The starting design is a nanobody that sits against a mostly helical surface of a pyrin domain-containing protein from Metatheria.

Target: KSKTPVAMDQHLTSSLDELVEHELRKFKRKLYHIALKKCYKPIPWGKLEPAHCDDLAQMLVKYYGEKYALEVTLKVLKAIHQQDVADMLLKKIQQGESGLGLSLSP

Starting design: QVQLVETGGGLVQAGGSLRLSCATSGFTLSDYISGWYRQAPGKERELVASILTDELQAYADSVKGRFTISRDNAKNTISLEMNSLKPDDTAVYYCNIVSLFSGGVVNWGQGTQVTVSS

Modelled complex:
Amino acid sequence: KSKTPVAMDQHLTSSLDELVEHELRKFKRKLYHIALKKCYKPIPWGKLEPAHCDDLAQMLVKYYGEKYALEVTLKVLKAIHQQDVADMLLKKIQQGESGLGLSLSP
Amino acid sequence: QVQLVETGGGLVQAGGSLRLSCATSGFTLSDYISGWYRQAPGKERELVASILTDELQAYADSVKGRFTISRDNAKNTISLEMNSLKPDDTAVYYCNIVSLFSGGVVNWGQGTQVTVSS
């Protein structure tokens, strides 16, 4: 992993850290029950339930890969009515850096 | 070679509509986050809209309800439908893509000018 690009699990961690305890619990329950593409299996509840945000982000990437982890995270955030967190996550990744309002040169 | 080419810009009266298109080649479009940015003279480039899937999109507050981003992965096209245009929307519009595998590497098109007259 390079020091320059922000890794997917770090983007996911930052977004999950925006959730308070009861919201994170809703996220885990919704994640466990969300419909997945056929080639993927749900993360076992025994791993999800006790996970802290950084562990949860790492599991999402491990089980689903970067692209699908992002898709699933955004779907779950929207489904639990955390639209602002989902929008910020997508915008941050589009802009290539943290939520600092980056200036990108062509 | 990765290429993005914007078309559809032009001069339009306030209240009017334009549809921008971004033709892409050299990569699998569905593997990327796609977006539109704009830059007015003397201002920083700003994100206008972002799309990961047909159901996962985000917009700048200044364009919500007026602009719609879409993507056709089979035709390698990213589109921006712009309605209810205002003079403040005047800018060069750029499409871009962000790699999900290389930590957010950004590729840009050449830009297309949109000018909204009052």

Residues are numbered sequentially, without an antibody scheme. The binder's CDR1 meets target Lys67, CDR2 lies along Leu70, Glu71, Leu74 and Leu90, and framework and loop residues surround target Gln94. All structures and changes in binding here are computed, and none is measured experimentally. Each variant is compared with the template, the best design up to that point.

## Variant 1

Binder Asp31 forms a salt bridge with target Lys67, Leu56 touches Glu71, Leu74 and Lys75, and Ala58 meets Asp87, Leu90 and Lys91. What do D31E, L56K and A58W do?

Prediction: Binding is computed to be far worse, with no reliable pose. Lysine may be repelled by target Lys75, or tryptophan may overfill alanine's space.

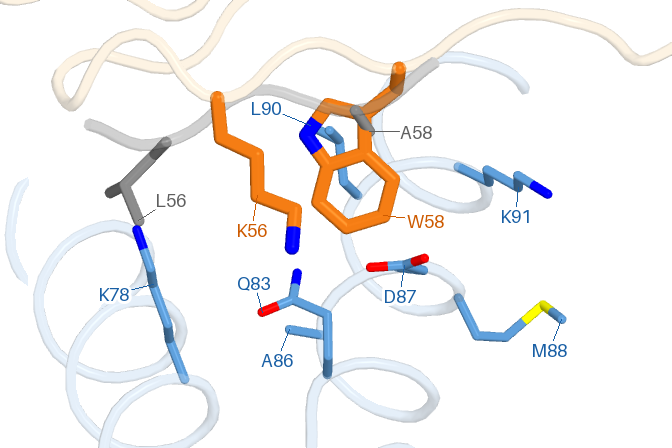
A58W and L56K near target Lys78, Asp87, Leu90 and Lys91, with old side chains gray, new ones orange and target residues blue. Dashes in these pictures mark polar contacts in a single prediction; the text goes by what most predictions agree on, which may be fewer bonds.

## Variant 2

Binder Gly35 grazes target Gln94, and Phe101 grazes Glu66. How does G35D with F101K fare?

Prediction: It underperforms badly in silico and cannot be placed with confidence. A charged side chain may not fit so near Gln94.

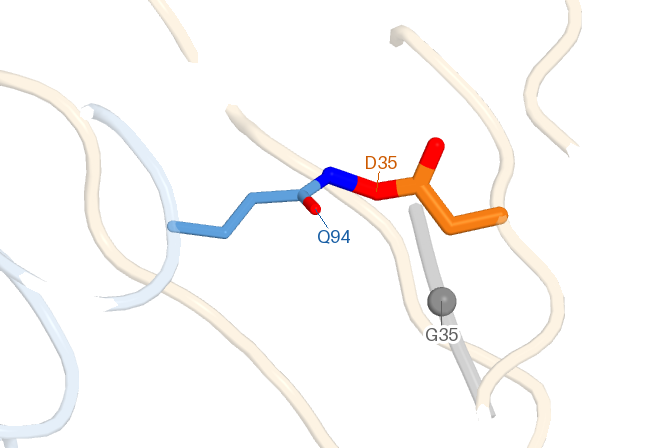
G35D beside target Gln94.

## Variant 3

Binder Leu52 rests against target Leu70 and Glu71, while Phe101 skims Glu66. What follows from L52F and F101E?

Prediction: The modelled interaction gets weaker and the pose becomes uncertain. The ring could crowd the helix, or the new glutamate could repel target Glu66.

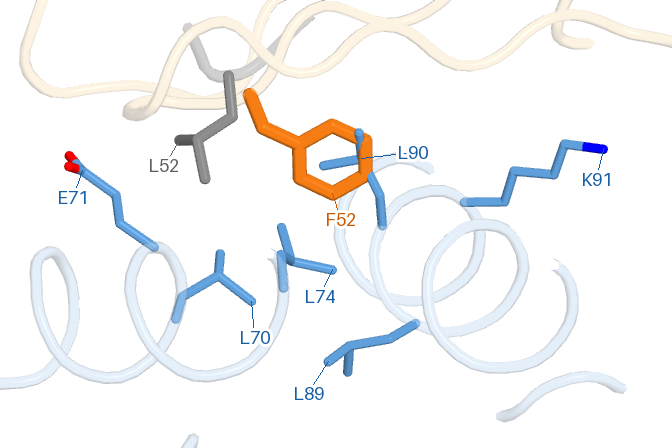
L52F overlaid on the template's pose, near target Leu70, Glu71 and Leu90.

## Variant 4

Binder Ile51 has no consistent target contact, and Phe101 lies at the edge of target Glu66. What happens with I51N and F101L?

Prediction: The variant is predicted to bind far worse, without a dependable pose. Contacts explain little, though a polar residue at 51 might disturb the nanobody's core.

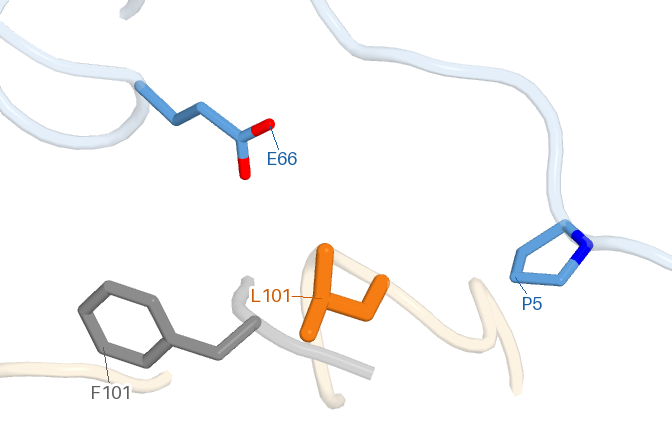
F101L near target Pro5 and Glu66.

## Variant 5

Binder Ser50 touches target Leu90 and hydrogen-bonds to Gln94, and Thr53 touches Glu71. What is the effect of S50D and T53S?

Prediction: The pair is computed to be very unfavorable, and no convincing pose emerges. Burying a charge beside Leu90 is probably costly, and serine offers Glu71 less surface.

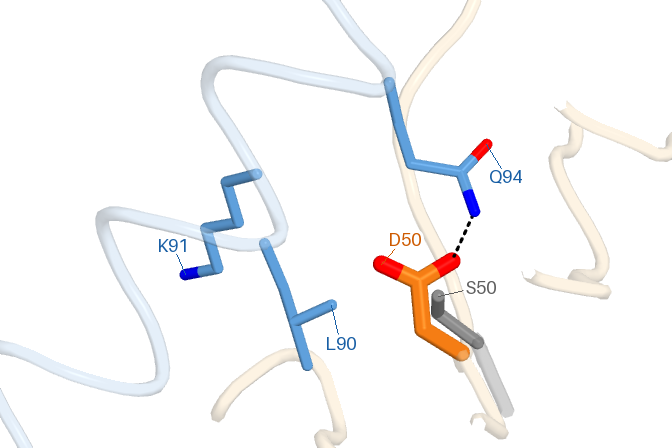
S50D near target Leu90, Lys91 and Gln94.

## Variant 6

Binder Ile33 nestles against target Leu90, Ile93 and Gln94, and Ser34 brushes Gln94. How do I33M and S34L compare?

Prediction: The modelled interaction gets much weaker, leaving the placement unresolved. Flexible methionine may fit this patch less snugly, although the added bulk at 34 could also matter.

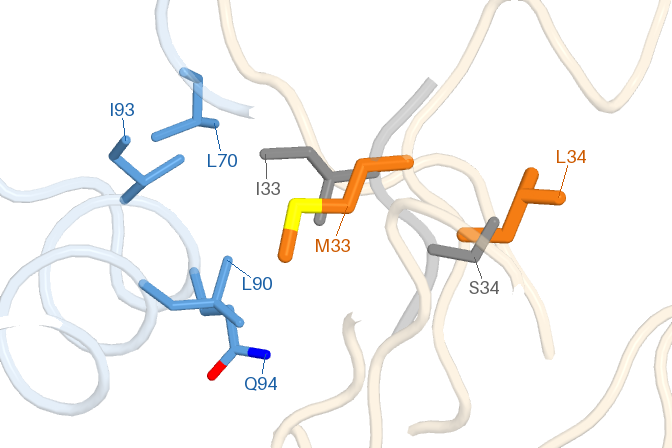
I33M and S34L near target Leu90, Ile93 and Gln94.

## Variant 7

Binder Val98 leans on target Gln94, whereas Gly104 has no regular partner. What comes of V98P and G104D?

Prediction: This variant falls far behind in silico and has no trustworthy pose. Adding proline and removing glycine both restrict the backbone, which may distort CDR3.

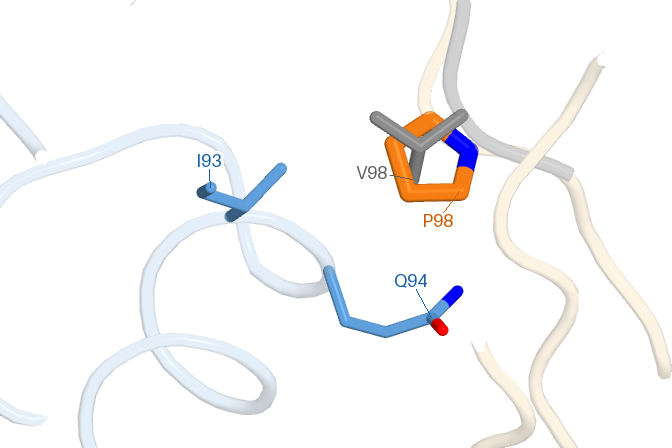
V98P overlaid on the template's pose, beside target Ile93 and Gln94.

## Variant 8

The backbone of binder Ser30 hydrogen-bonds to target Lys67, and Leu56 covers Glu71, Leu74 and Lys75. What do S30G and L56R bring?

Prediction: Much worse binding is predicted, with the pose in doubt. As in variant 1, a positive charge near target Lys75 and Lys78 is suspect, but neither variant isolates it.

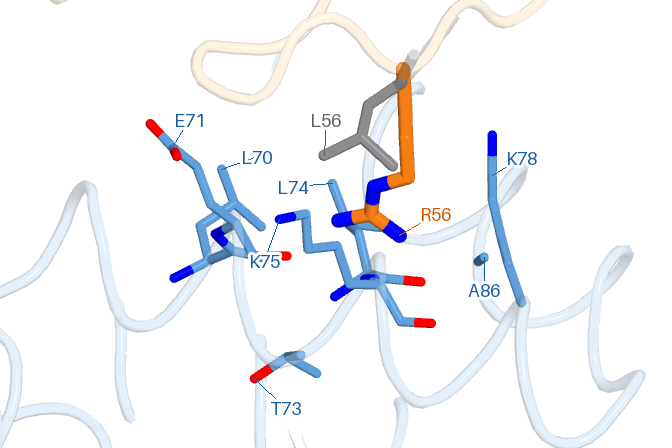
L56R overlaid on the template's pose, near target Glu71, Leu74, Lys75 and Lys78.

## Variant 9

Binder Ile33 contacts target Leu90, Ile93 and Gln94, and Phe101 only just reaches Glu66. How does I33L with F101Y perform?

Prediction: It is predicted to bind far better and becomes the template. Leu33 keeps those contacts and adds a backbone hydrogen bond to Gln94, while Tyr101 settles against Glu66. Leucine's different branching may let the backbone approach, and tyrosine's hydroxyl may suit a polar rim. Either or both could be responsible.

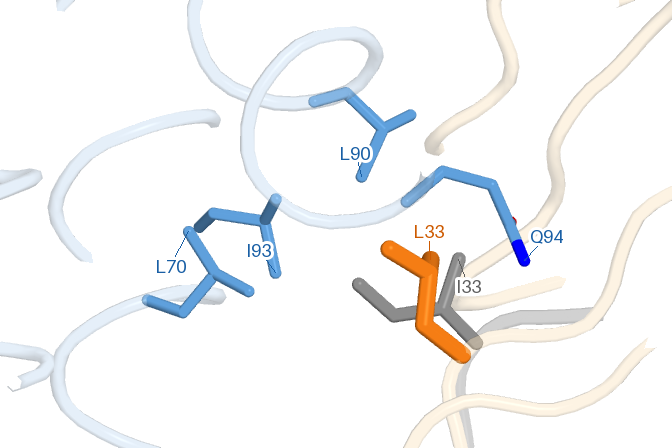
I33L near target Leu90, Ile93 and Gln94.

## Variant 10

Binder Leu33 touches target Leu90, Ile93 and Gln94, bonding to the last through a backbone hydrogen bond. Thr53 meets Glu71, and Glu55's backbone hydrogen-bonds to Lys78. What do L33M, T53S and E55V change?

Prediction: The combination is computed to be unfavorable. Met33 keeps the packing but loses the hydrogen bond, Ser53 lets go of Glu71, and binder Ser50 leaves Leu90. Val55 retains its backbone bond, so the other losses seem likelier causes.

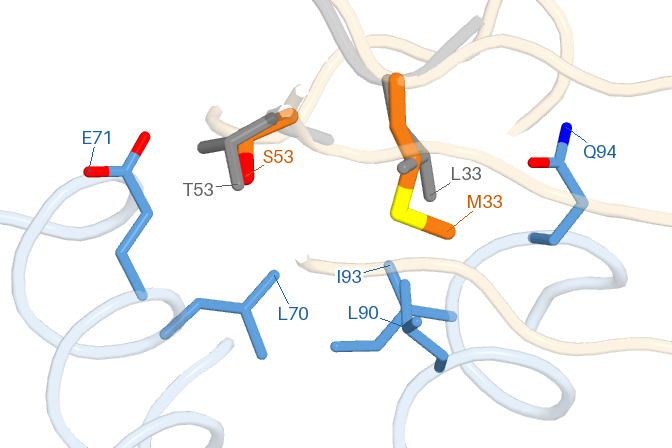
L33M and T53S near target Glu71, Leu90, Ile93 and Gln94.

## Variant 11

Binder Leu52 lies against target Leu70 and Glu71, and Ala58 against Asp87, Leu90 and Lys91. What results from L52Q and A58L?

Prediction: The modelled interaction weakens sharply. Gln52 touches Glu71 and Leu90 but no longer Leu70. Leu58 keeps alanine's partners, yet target Lys91 loses its contact with binder Leu47 and its hydrogen bond to Tyr59's backbone. Glutamine may be too polar here, and leucine may wedge the surfaces apart.

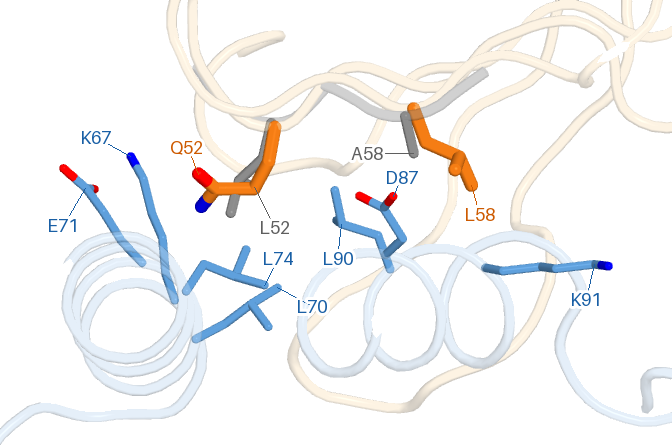
L52Q and A58L near target Leu70, Glu71, Leu90 and Lys91.

## Variant 12

Binder Leu56 touches target Glu71, Leu74 and Lys75, and Gly103 grazes Pro5. How do L56F and G103L fare?

Prediction: They outperform the template in silico and are carried forward. Phe56 spans Leu74, Lys75 and Lys78, while Leu103 reaches Ala7 and Met8. The new nonpolar contacts, including the ring against the lysines' hydrocarbon stems, apparently outweigh the loss of binder Ser50's contact with Leu90 and Thr53's with Glu71.

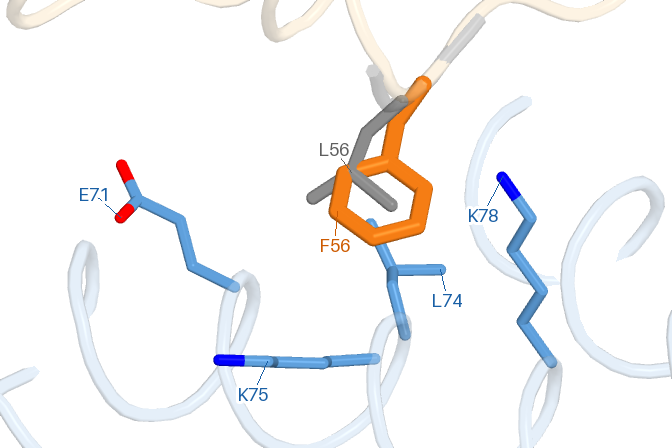
L56F near target Glu71, Leu74, Lys75 and Lys78.

## Variant 13

Binder Asp31 pairs with target Lys67, while Gly35 and Ile51 brush Gln94. What happens with D31R, G35R and I51W?

Prediction: Far worse binding is predicted, and no credible pose remains. Arg31 would swap a salt bridge for repulsion, and the other two large residues may crowd Gln94 or the nanobody's core.

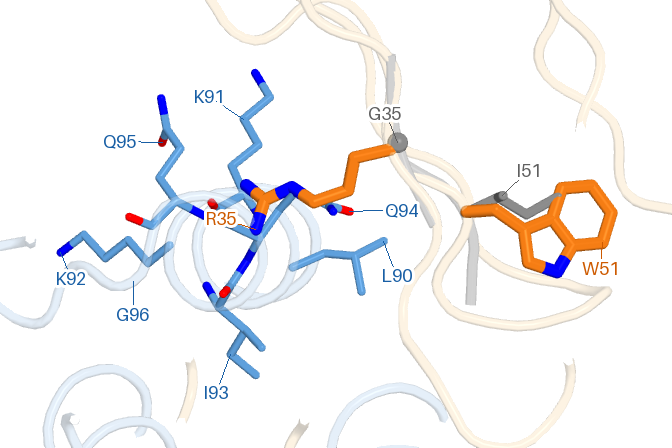
G35R and I51W overlaid on the template's pose, near target Ile93, Gln94 and Gln95.

## Variant 14

Binder Ser30 makes a backbone hydrogen bond to target Lys67, while Ser99 and Val105 lack consistent contacts. What do S30E, S99G and V105D do?

Prediction: The modelled interaction gets stronger, making this the new template. Glu30 keeps the backbone bond and joins Asp31 in a salt bridge to Lys67. That is a plausible cause, though Gly99 and Asp105, still without regular partners, could act indirectly.

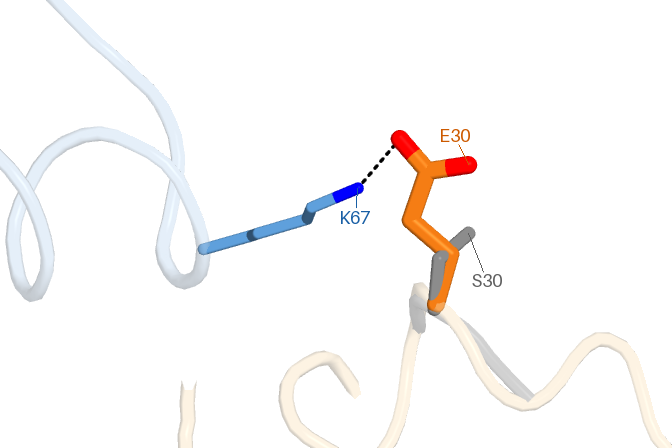
S30E beside target Lys67.

## Variant 15

Binder Ser50 touches and hydrogen-bonds to target Gln94, and Leu100 rests on Lys67. What follows from S50N and L100G?

Prediction: These mutations are computed to be strongly unfavorable. Asn50 keeps its bond to Gln94 and adds one to Leu90's backbone, and binder Tyr37 gains one to Gln94. However, the pose shifts and CDR3 loosens: Gly100 and Tyr101 leave Lys67, Leu103 leaves Ala7, and Asn96 loses its bond to Gln94. The new hydrogen bonds seemingly cannot repay these losses.

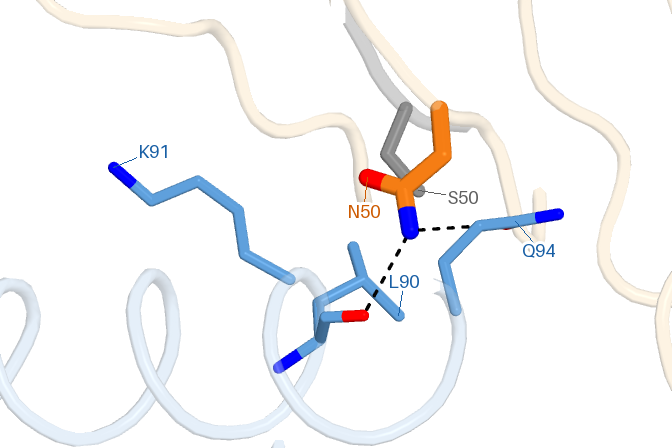
S50N near target Leu90, Lys91 and Gln94.

## Variant 16

Binder Thr28 has no steady partner, and Ser34 skims target Gln94. What is the effect of T28D and S34P?

Prediction: Computed binding is essentially unchanged, so the template stays. Asp28 finds no partner and Pro34 still only skims Gln94, which may explain the tie, although binder Leu52 loses a contact with Leu90.

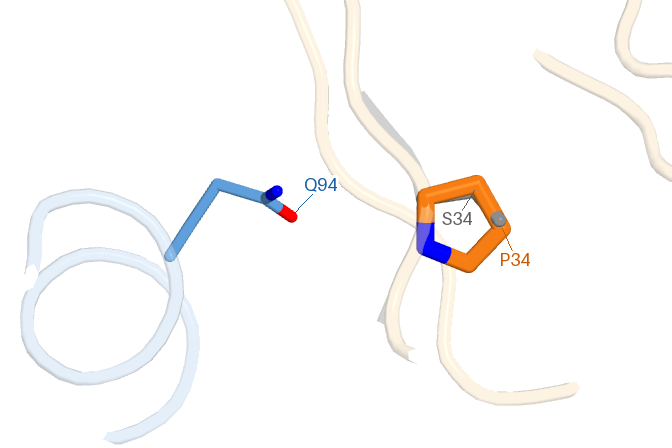
S34P beside target Gln94.

## What the predictions favor

The best design is variant 14, carrying S30E, I33L, L56F, S99G, F101Y, G103L and V105D. It is predicted to bind far better than the starting design, with a confidently modelled interface.

Final design: QVQLVETGGGLVQAGGSLRLSCATSGFTLEDYLSGWYRQAPGKERELVASILTDEFQAYADSVKGRFTISRDNAKNTISLEMNSLKPDDTAVYYCNIVGLYSLGDVNWGQGTQVTVSS

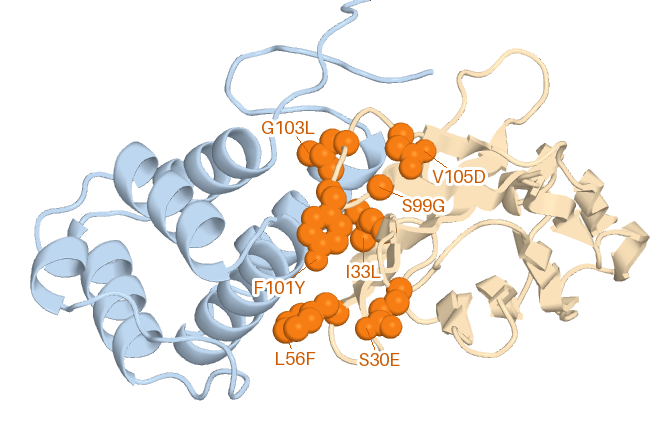
The final complex, with the target pale blue, the binder pale orange and side chains that differ from the start as orange spheres.

Since mutations always come in groups, preferences at single positions are inferences. The predictions favor surrounding target Gln94 with hydrogen bonds from binder Leu33's backbone, Tyr37, Ser50 and Asn96, supported by Leu47 and Val98. Target Lys67 suits acidic side chains at binder positions 30 and 31, with Leu100 alongside.

Target Leu70, Leu90 and Ile93 favor leucines at binder positions 33 and 52, and a small residue at 58 appears to preserve Tyr59's bond to Lys91. At the edges, the favored side chains are phenylalanine at 56 against target Leu74, Lys75 and Lys78, tyrosine at 101 against Glu66 and Lys67, and leucine at 103 against Ala7 and Met8.

The models argue against positive charge at binder positions 31 and 56, methionine at 33, charged or larger residues at 35, 50 and 58, and glycine at 100.